The starting design is a nanobody (VHH) modelled against a mostly helical site on a peptidoglycan-binding protein from Burkholderiales. The target sequence may represent only one domain of that protein.

Target sequence: MATQKTGFQKWQDGISKAARDAKWDSWDCEIRSAVNEFNRHLADTPGYTELDWRLVKAMVWTETGAEHREWARKPMQIGVAGDPGLAALLSGNEGGDLILPSTWKKRLTSGSARTIPNHNIRAGIGYLLMRMANFEYRHVADSEPEHGGRAFHRQRRSQRVIAGWRRFSTDTIAKRYNGGGDPNYASKLDFALEVMRGRVEAVCEQ

Starting nanobody sequence: QVQLVESGGGLVQVGGSLRLSCVVSGSDFSLAIVGWYRQAPGKRREMVADIYIFDVTEYAGSVKGRFTISRDNAKKTSYLQMNNVKPEDTGVYYCRLAFYDVYWGQGTQVTVSS

In silico complex, binder last:
């Protein structure tokens, strides 16, 4: 029987300890607020099932650990060196413009998401949801016909729409959010979610 | 409304010390980033120091070891202790609070003289 713990087992012990310490619940109300903003924004998209704020908290713990100083700075780790996800989210080229609530499209910049924890949380959720959405391109109505009753020109335009959603499984999130950089990512999410199971949620003031 | 009021600026001799204060009126001080930025004439505004939740700090390399940021959550006040000041520390120092939006104070002048 092994008497030494693996790095993953040490991480598990840290998360179990953090779950009993209210200090590490300090982002809970901001995470819940952020998740609610996205759920409201996306509610009418085809097949949308509400994102669980506890999944996002599990991602924060997986990304930074409960004991790391980056928990305070970049809770979702979007925009760190070597991670193109923030640029992809903000580019408008991958569907981020459909995913981000309108108030956050105006607020989020590359700089703000890297330096303001509330912006990092929302950028992280936005990137997650962008990666979980299924996009399609569909015809939209042509421009209004030329005035004067002459020959009308029909111009084809296509518009990106959200056509559906991938299932929020820990394996899919590990693949699409983390990109395979941490082979234990899905297992960490599963463990963090189990640790949170049945815990009483704090009341958040509005 | 969130308001930021800086104080403590002025003239200081090279190698001397100065303490800046920023009183914040508004909610969520303890969860916000509170920081100090500075702008020298003809230069861009640059970060000097930020303090995050649980007093996690970050400093510009040019001030590390000489300046210390702190805060008192009960008084909703941030402090910048400037020690061993150099001529390049001259500029207008701005308090910054960032939570959902970014708020700035009006600035306080620091002038380092020989």
């Amino acid at each position: 029987m092994a008497t030494q713990k693996t790095g993953f087992q040490k991480w598990q012990d840290g998360i179990s300890k953090a779950a009993r310490d209210a200090k590490w619940d300090s982002w809970d109300c901001e995470i819940r607020s952020a998740v609610n903003e996205f759920n409201r924004h996306l509610a009418d998209t085809p097949g949308y099932t509400e994102l669980d704020w506890r999944l996002v908290k599990a991602m924060v713990w997986t990304e930074t650990g409960a004991e790391h100083r980056e928990w305070a700075r970049k809770p979702m780790q979007i925009g760190v060196a070597g991670d193109p996800g923030l640029a992809a989210l903000l580019s408008g080229n991958e569907g981020g413009d459909l995913i981000l609530p309108s108030t956050w499209k105006k607020r989020l910049t590359s700089g703000s998401a890297r330096t303001i924890p509330n912006h990092n949380i929302r950028a992280g959720i936005g990137y997650l949801l962008m990666r979980m959405a299924n996009f399609e391109y569909r015809h939209v109505a042509d421009s209004e016909p030329e005035h004067g009753g002459r020959a009308f020109h029909r111009q084809r335009r296509s518009q990106r729409v959200i056509a559906g959603w991938r299932r929020f499984s820990t394996d899919t999130i590990a693949k699409r959010y983390n990109g395979g950089g941490d082979p234990n990512y899905a297992s960490k999410l599963d463990f963090a979610l189990e640790v949170m199971r049945g815990r009483v949620e704090a009341v958040c003031e509005q | 409304q969130v308001q930021l009021v800086e104080s403590g600026g002025g003239l200081v001799q090279v190698g001397g010390s100065l303490r800046l204060s920023c009183v914040v009126s508004g909610s969520d001080f303890s969860l916000a980033i509170v920081g100090w930025y500075r702008q020298a004439p003809g230069k861009r505004r640059e970060m000097v120091a930020d303090i995050y939740i649980f007093d996690v700090t970050e400093y510009a390399g040019s001030v590390k070891g000489r300046f210390t940021i702190s805060r008192d959550n009960a008084k909703k006040t941030s402090y910048l202790q400037m020690n061993n000041v150099k001529p390049e520390d001259t500029g207008v120092y701005y308090c910054r609070l960032a939570f959902y939006d970014v708020y700035w104070g009006q600035g306080t002048q620091v002038t380092v003289s020989s």

Residues are numbered sequentially along each chain, without an antibody numbering scheme. Every structure and every effect on binding described here is computed, and none has been measured.

The nanobody meets the target through its three CDR loops. In CDR1, I33 rests on target I116 and P117. In CDR2, Y52 lies against target A72, R73 and P117, I53 against W71 and A72, F54 against K23 and W71, and V56 against R69, A72 and R73. The backbone of binder T57 hydrogen-bonds to target R69, and binder E58 forms a salt bridge with R73.

In CDR3, A98 touches target I116 and F99 lies against target E30. Binder Y100 hydrogen-bonds to E30, contacts W104 and N118, and makes a backbone hydrogen bond to H119, while binder D101 pairs with target R107. Each variant below carries one mutation in the nanobody and is compared with the parent sequence, meaning the best design up to that point.

F99→A, in CDR3, is far inferior by the score. The parent's phenylalanine rests against target E30, whereas the alanine variant cannot be placed on the target with confidence, so it has no new contacts to interpret. Alanine removes the whole ring, and the likely inference is that this flat surface helps to seat CDR3. The parent sequence keeps F99.

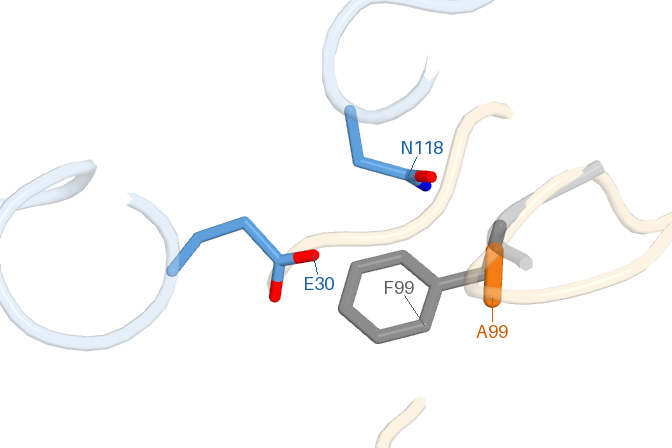
F99→A is shown near target E30 and N118, with the old side chain in gray, the new one in orange and the target's residues in blue. Dashes in these pictures mark polar contacts in a single prediction; the text goes by what most predictions agree on, which may be fewer bonds.

With V56→T, in CDR2, predicted binding is much weaker. The valine sits against target R69, A72 and R73, and the threonine variant yields no reliable binding arrangement. The two side chains have nearly the same shape, but threonine carries a hydroxyl in place of one methyl group. This suggests that the position needs a nonpolar surface, which suits the methyl of A72 and the hydrocarbon portions of the arginines. Valine is retained.

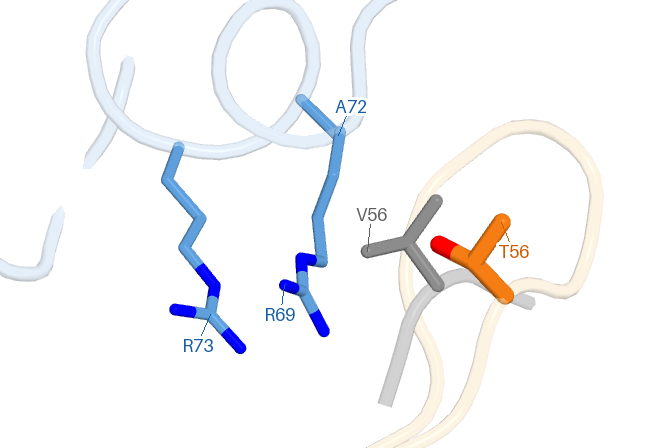
V56→T is shown with target R69, A72 and R73.

Y52→T, also in CDR2, is expected to hurt binding. Tyrosine spans target A72, R73 and P117, while the shorter threonine keeps A72 and R73 but no longer reaches P117. Binder V56 also loses touch with A72, and a new salt bridge between binder D50 and target R73 does not make up the difference. The tyrosine ring appears useful because it links two stretches of the target that lie far apart in sequence. The mutation is not carried forward.

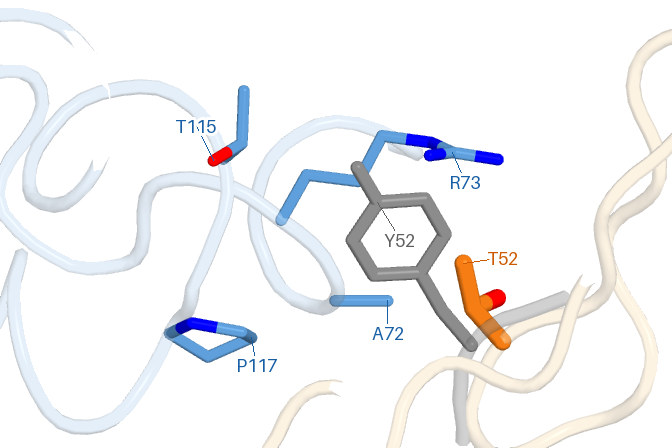
Y52→T is shown with target A72, R73, T115 and P117.

R96→W, at the base of CDR3, is superior by the score. The arginine only grazes target T115 and I116, whereas the tryptophan settles against T115. A broad, uncharged ring plausibly suits the threonine's methyl group better than a flexible, charged chain does, and it also removes a positive charge facing a site rich in arginine.

This variant becomes the parent sequence. Its model also shows a hydrogen bond from binder Y52 to the backbone of target T115, and another from the backbone of binder F99 to target N118.

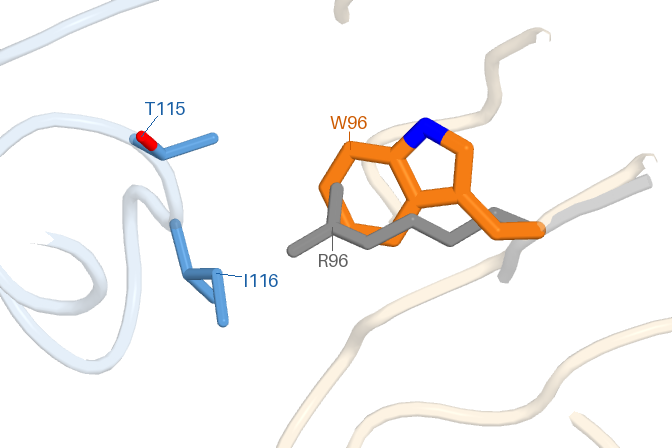
R96→W is shown with target T115 and I116.

Predicted binding is much weaker after F99→Y in CDR3. The added hydroxyl turns the ring's contact with target E30 into a hydrogen bond. The residue keeps its backbone bond to N118 and now also leans on that residue, while binder F54 picks up target W24. These contacts look favorable and do not explain the outcome. One possibility is that the cost of taking a hydroxyl and a carboxylate out of water exceeds what their hydrogen bond returns. F99 stays.

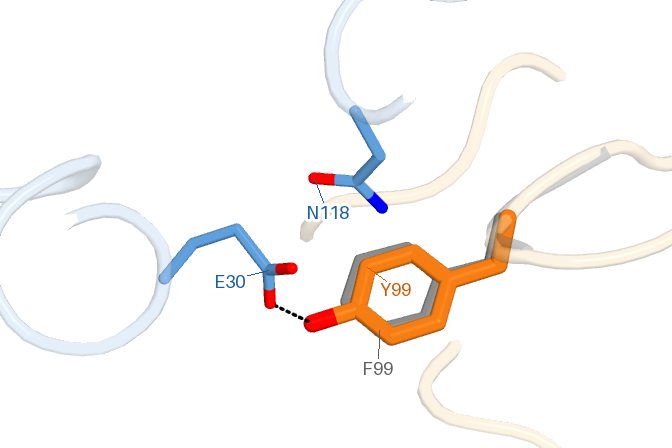
F99→Y is shown with target E30 and N118.

The CDR2 mutation Y52→W is expected to hurt considerably. Of the tyrosine's partners on the target, tryptophan keeps only R73, giving up A72, P117 and the hydrogen bond to the T115 backbone. Binder V56 comes away from A72 and R73, and binder F99 loses its backbone bond to N118, although F54 gains target W24. The larger ring, which lacks the tyrosine hydroxyl, seems to fit poorly and to displace its neighbors. The parent sequence is unchanged.

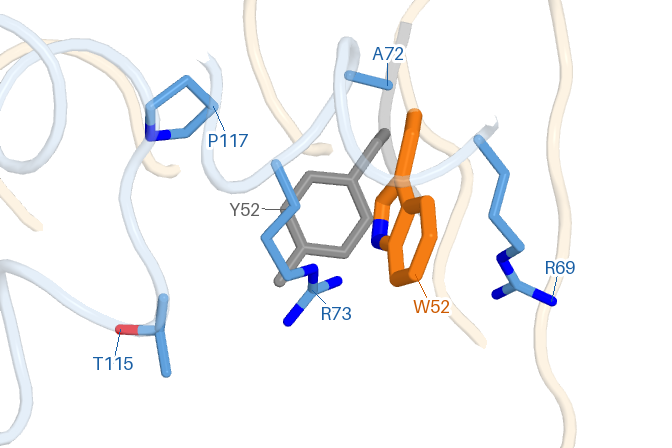
Y52→W is shown with target R69, A72, R73, T115 and P117.

By the score, Y100→F in CDR3 is markedly inferior. Phenylalanine preserves the contacts with target W104 and N118 and the backbone bond to H119, and it adds a contact with R122 and a backbone bond to R107. Without the hydroxyl, however, the hydrogen bond to target E30 is gone. Elsewhere, binder Y52 loses its bond to the T115 backbone and binder F54 gains target W24.

Since the hydroxyl is the only chemical difference, its bond to E30 probably helps to hold CDR3 in register. Y100 is kept.

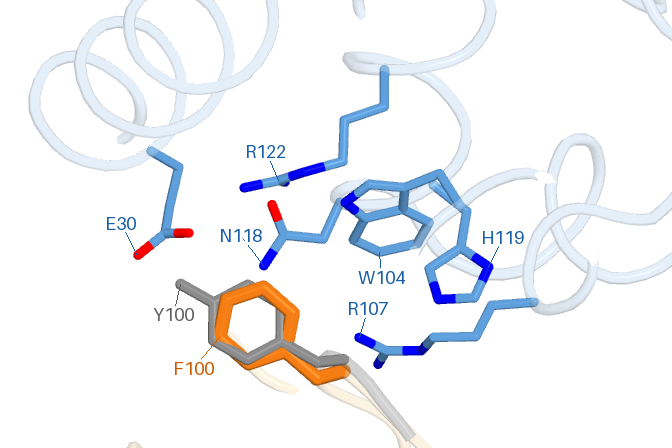
Y100→F is shown with target E30, W104, R107, N118, H119 and R122.

Y52→K, in CDR2, makes predicted binding far weaker. Lysine still touches target A72, but it loses the tyrosine's other contacts and brings a positive charge close to R73. Binder V56 separates from R69 and R73, and the backbone of T57 no longer bonds to R69, while L31 in CDR1 gains target W27. Charge repulsion, added to the loss of the ring, probably loosens CDR2 from this basic part of the target. The variant is set aside.

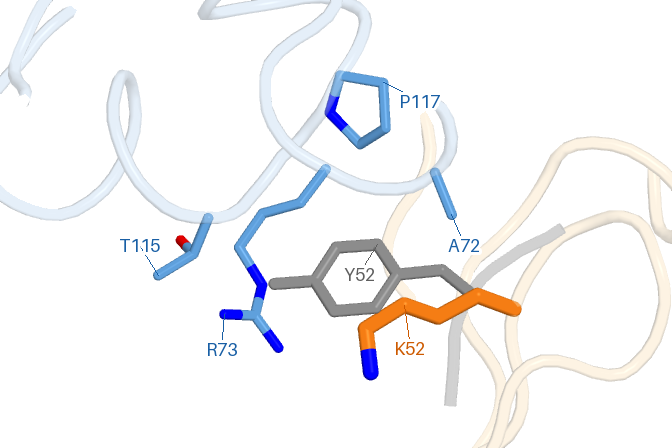
Y52→K is shown with target A72, R73, T115 and P117.

F99→N, in CDR3, is also expected to hurt a great deal. The parent's phenylalanine lies on target E30 and bonds through its backbone to N118, but the asparagine variant has no trustworthy placement on the target. An amide could in principle hydrogen-bond to a glutamate, yet it offers none of the ring's broad surface. Taken with the alanine result, this points to a need for bulk at this position. The parent sequence keeps its phenylalanine.

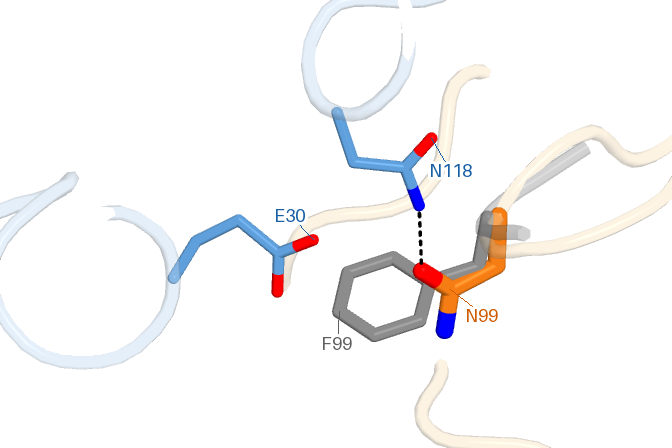
F99→N is shown with target E30 and N118.

S30→R, in CDR1, is expected to help binding. The serine has no lasting contact with the target, whereas the longer arginine reaches target S26 and hydrogen-bonds to it. The neighboring binder residue L31 now rests on S26 and W27 as well. Arginine's reach and hydrogen-bond donors appear to draw this part of CDR1 onto the helix, widening the interface at its edge. The variant, which carries both W96 and R30, becomes the parent sequence.

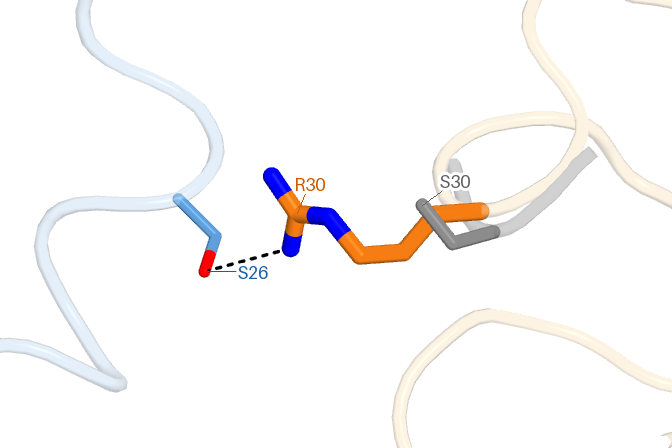
S30→R is shown with target S26.

V102→T, in CDR3, is much inferior by the score. Both valine and threonine make only a glancing contact with target I116, so the local contacts do not account for the result. The visible change is in CDR1, where binder R30 loses its hydrogen bond to target S26 and L31 loses its contact with the same residue. Valine may support the shape of the loops through nonpolar packing within the nanobody, although this is conjecture. V102 remains in place.

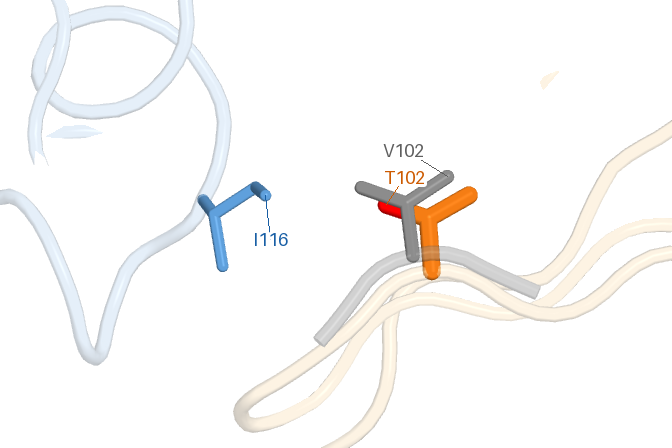
V102→T is shown with target I116.

Applied to the parent sequence that contains R30, F99→Y gives weaker predicted binding. This time the tyrosine both rests on target E30 and hydrogen-bonds to it, and the backbone bond to N118 persists. However, binder R30 and L31 both lose hold of target S26. The penalty is smaller than before, but in neither background does the extra hydrogen bond improve the design, which suggests that the hydroxyl is hard to accommodate here. The mutation is again left out.

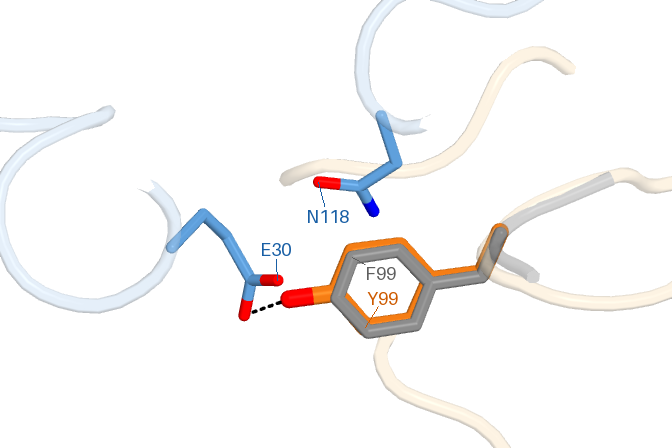
F99→Y is shown with target E30 and N118.

W96→H, at the base of CDR3, is inferior by the score. In this parent the tryptophan only brushes target T115, and histidine makes no sustained contact at all. Binder F99 also loses its backbone bond to target N118. Because its direct contact is so light, tryptophan may contribute partly by bracing CDR3, a role that the smaller, more polar histidine and the original arginine would fill less well. W96 is retained.

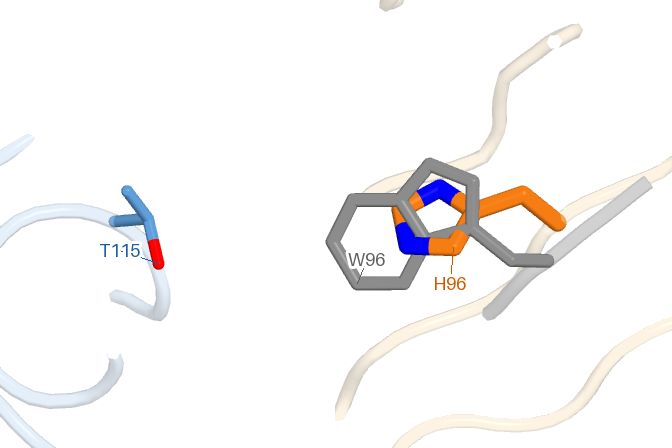
W96→H is shown with target T115.

In the parent sequence containing R30, Y52→W is again expected to hurt greatly. Tryptophan now keeps target A72 as well as R73, but it still misses P117 and the hydrogen bond to the T115 backbone, and binder V56 loses R73. Every replacement tried at this CDR2 position gives up P117, which suggests that tyrosine's particular length and shape matter more than aromatic character alone. Y52 stays in the parent sequence.

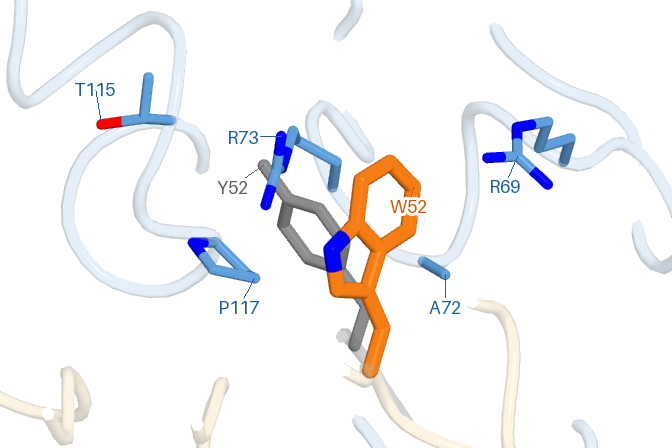
Y52→W is shown with target R69, A72, R73, T115 and P117.

For V56→A, in CDR2, predicted binding is much weaker. Valine's contacts with target R69, A72 and R73 give way to a model with no dependable binding position. Alanine is nonpolar but lacks the branches that cover this patch, whereas threonine has the branches but is polar. Together, the two variants imply that both size and hydrophobicity are needed. Valine is kept.

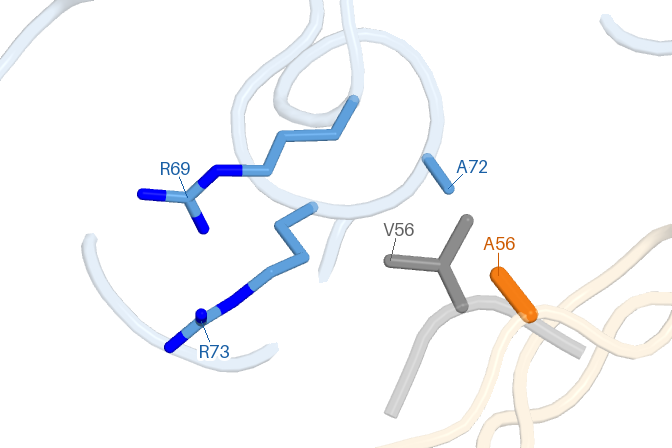
V56→A is shown with target R69, A72 and R73.

F54→D, in CDR2, is far inferior by the score. The parent's phenylalanine lies against target K23, W24 and W71, and the aspartate variant cannot be confidently positioned. Two tryptophans and the hydrocarbon stem of a lysine make a good setting for an aromatic ring. A small carboxylate would probably leave that surface uncovered and be costly to remove from water, even with a positive lysine nearby. The mutation is not adopted.

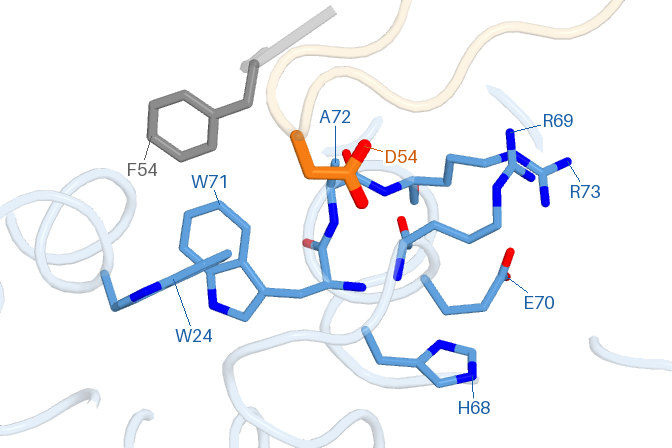
F54→D is shown with the variant laid onto the parent's pose, near target W24, R69, W71, A72 and R73.

The best design overall carries R96→W and S30→R. It is far superior to the starting design by the score, and its interface is predicted with confidence.

Final nanobody sequence: QVQLVESGGGLVQVGGSLRLSCVVSGSDFRLAIVGWYRQAPGKRREMVADIYIFDVTEYAGSVKGRFTISRDNAKKTSYLQMNNVKPEDTGVYYCWLAFYDVYWGQGTQVTVSS

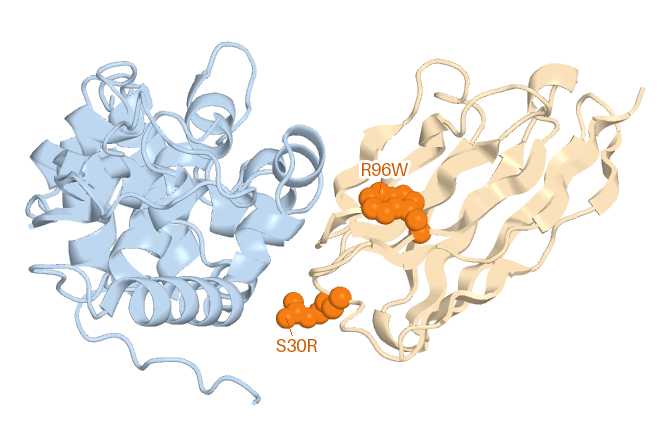
The whole final complex is shown with the target in pale blue, the binder in pale orange and the side chains that differ from the start as orange spheres.

For this target, the predictions favor an interface carried by well-fitted aromatic and nonpolar side chains in CDR2 and CDR3. In CDR2, they favor tyrosine at 52 to link target A72 and R73 with P117 and the T115 backbone, phenylalanine at 54 against K23, W24 and W71, and valine at 56 against R69, A72 and R73. In CDR3, they favor phenylalanine at 99 on target E30, tyrosine at 100 with its hydroxyl bonded to that glutamate, and valine at 102.

The predicted gains come at the margins, from a large aromatic at binder position 96 near target T115 and an arginine at binder position 30 that reaches S26. Binder E58 and D101 pair with the target's arginines in the final model, though neither was varied.

The predictions disfavor a smaller side chain at 52, 56, 96 or 99, a bulkier or positively charged one at 52, and an acidic one at 54. They also disfavor adding a hydroxyl at 56, 99 or 102, or removing the one at 100. At these positions, even a conservative mutation that offers a new hydrogen bond can weaken predicted binding.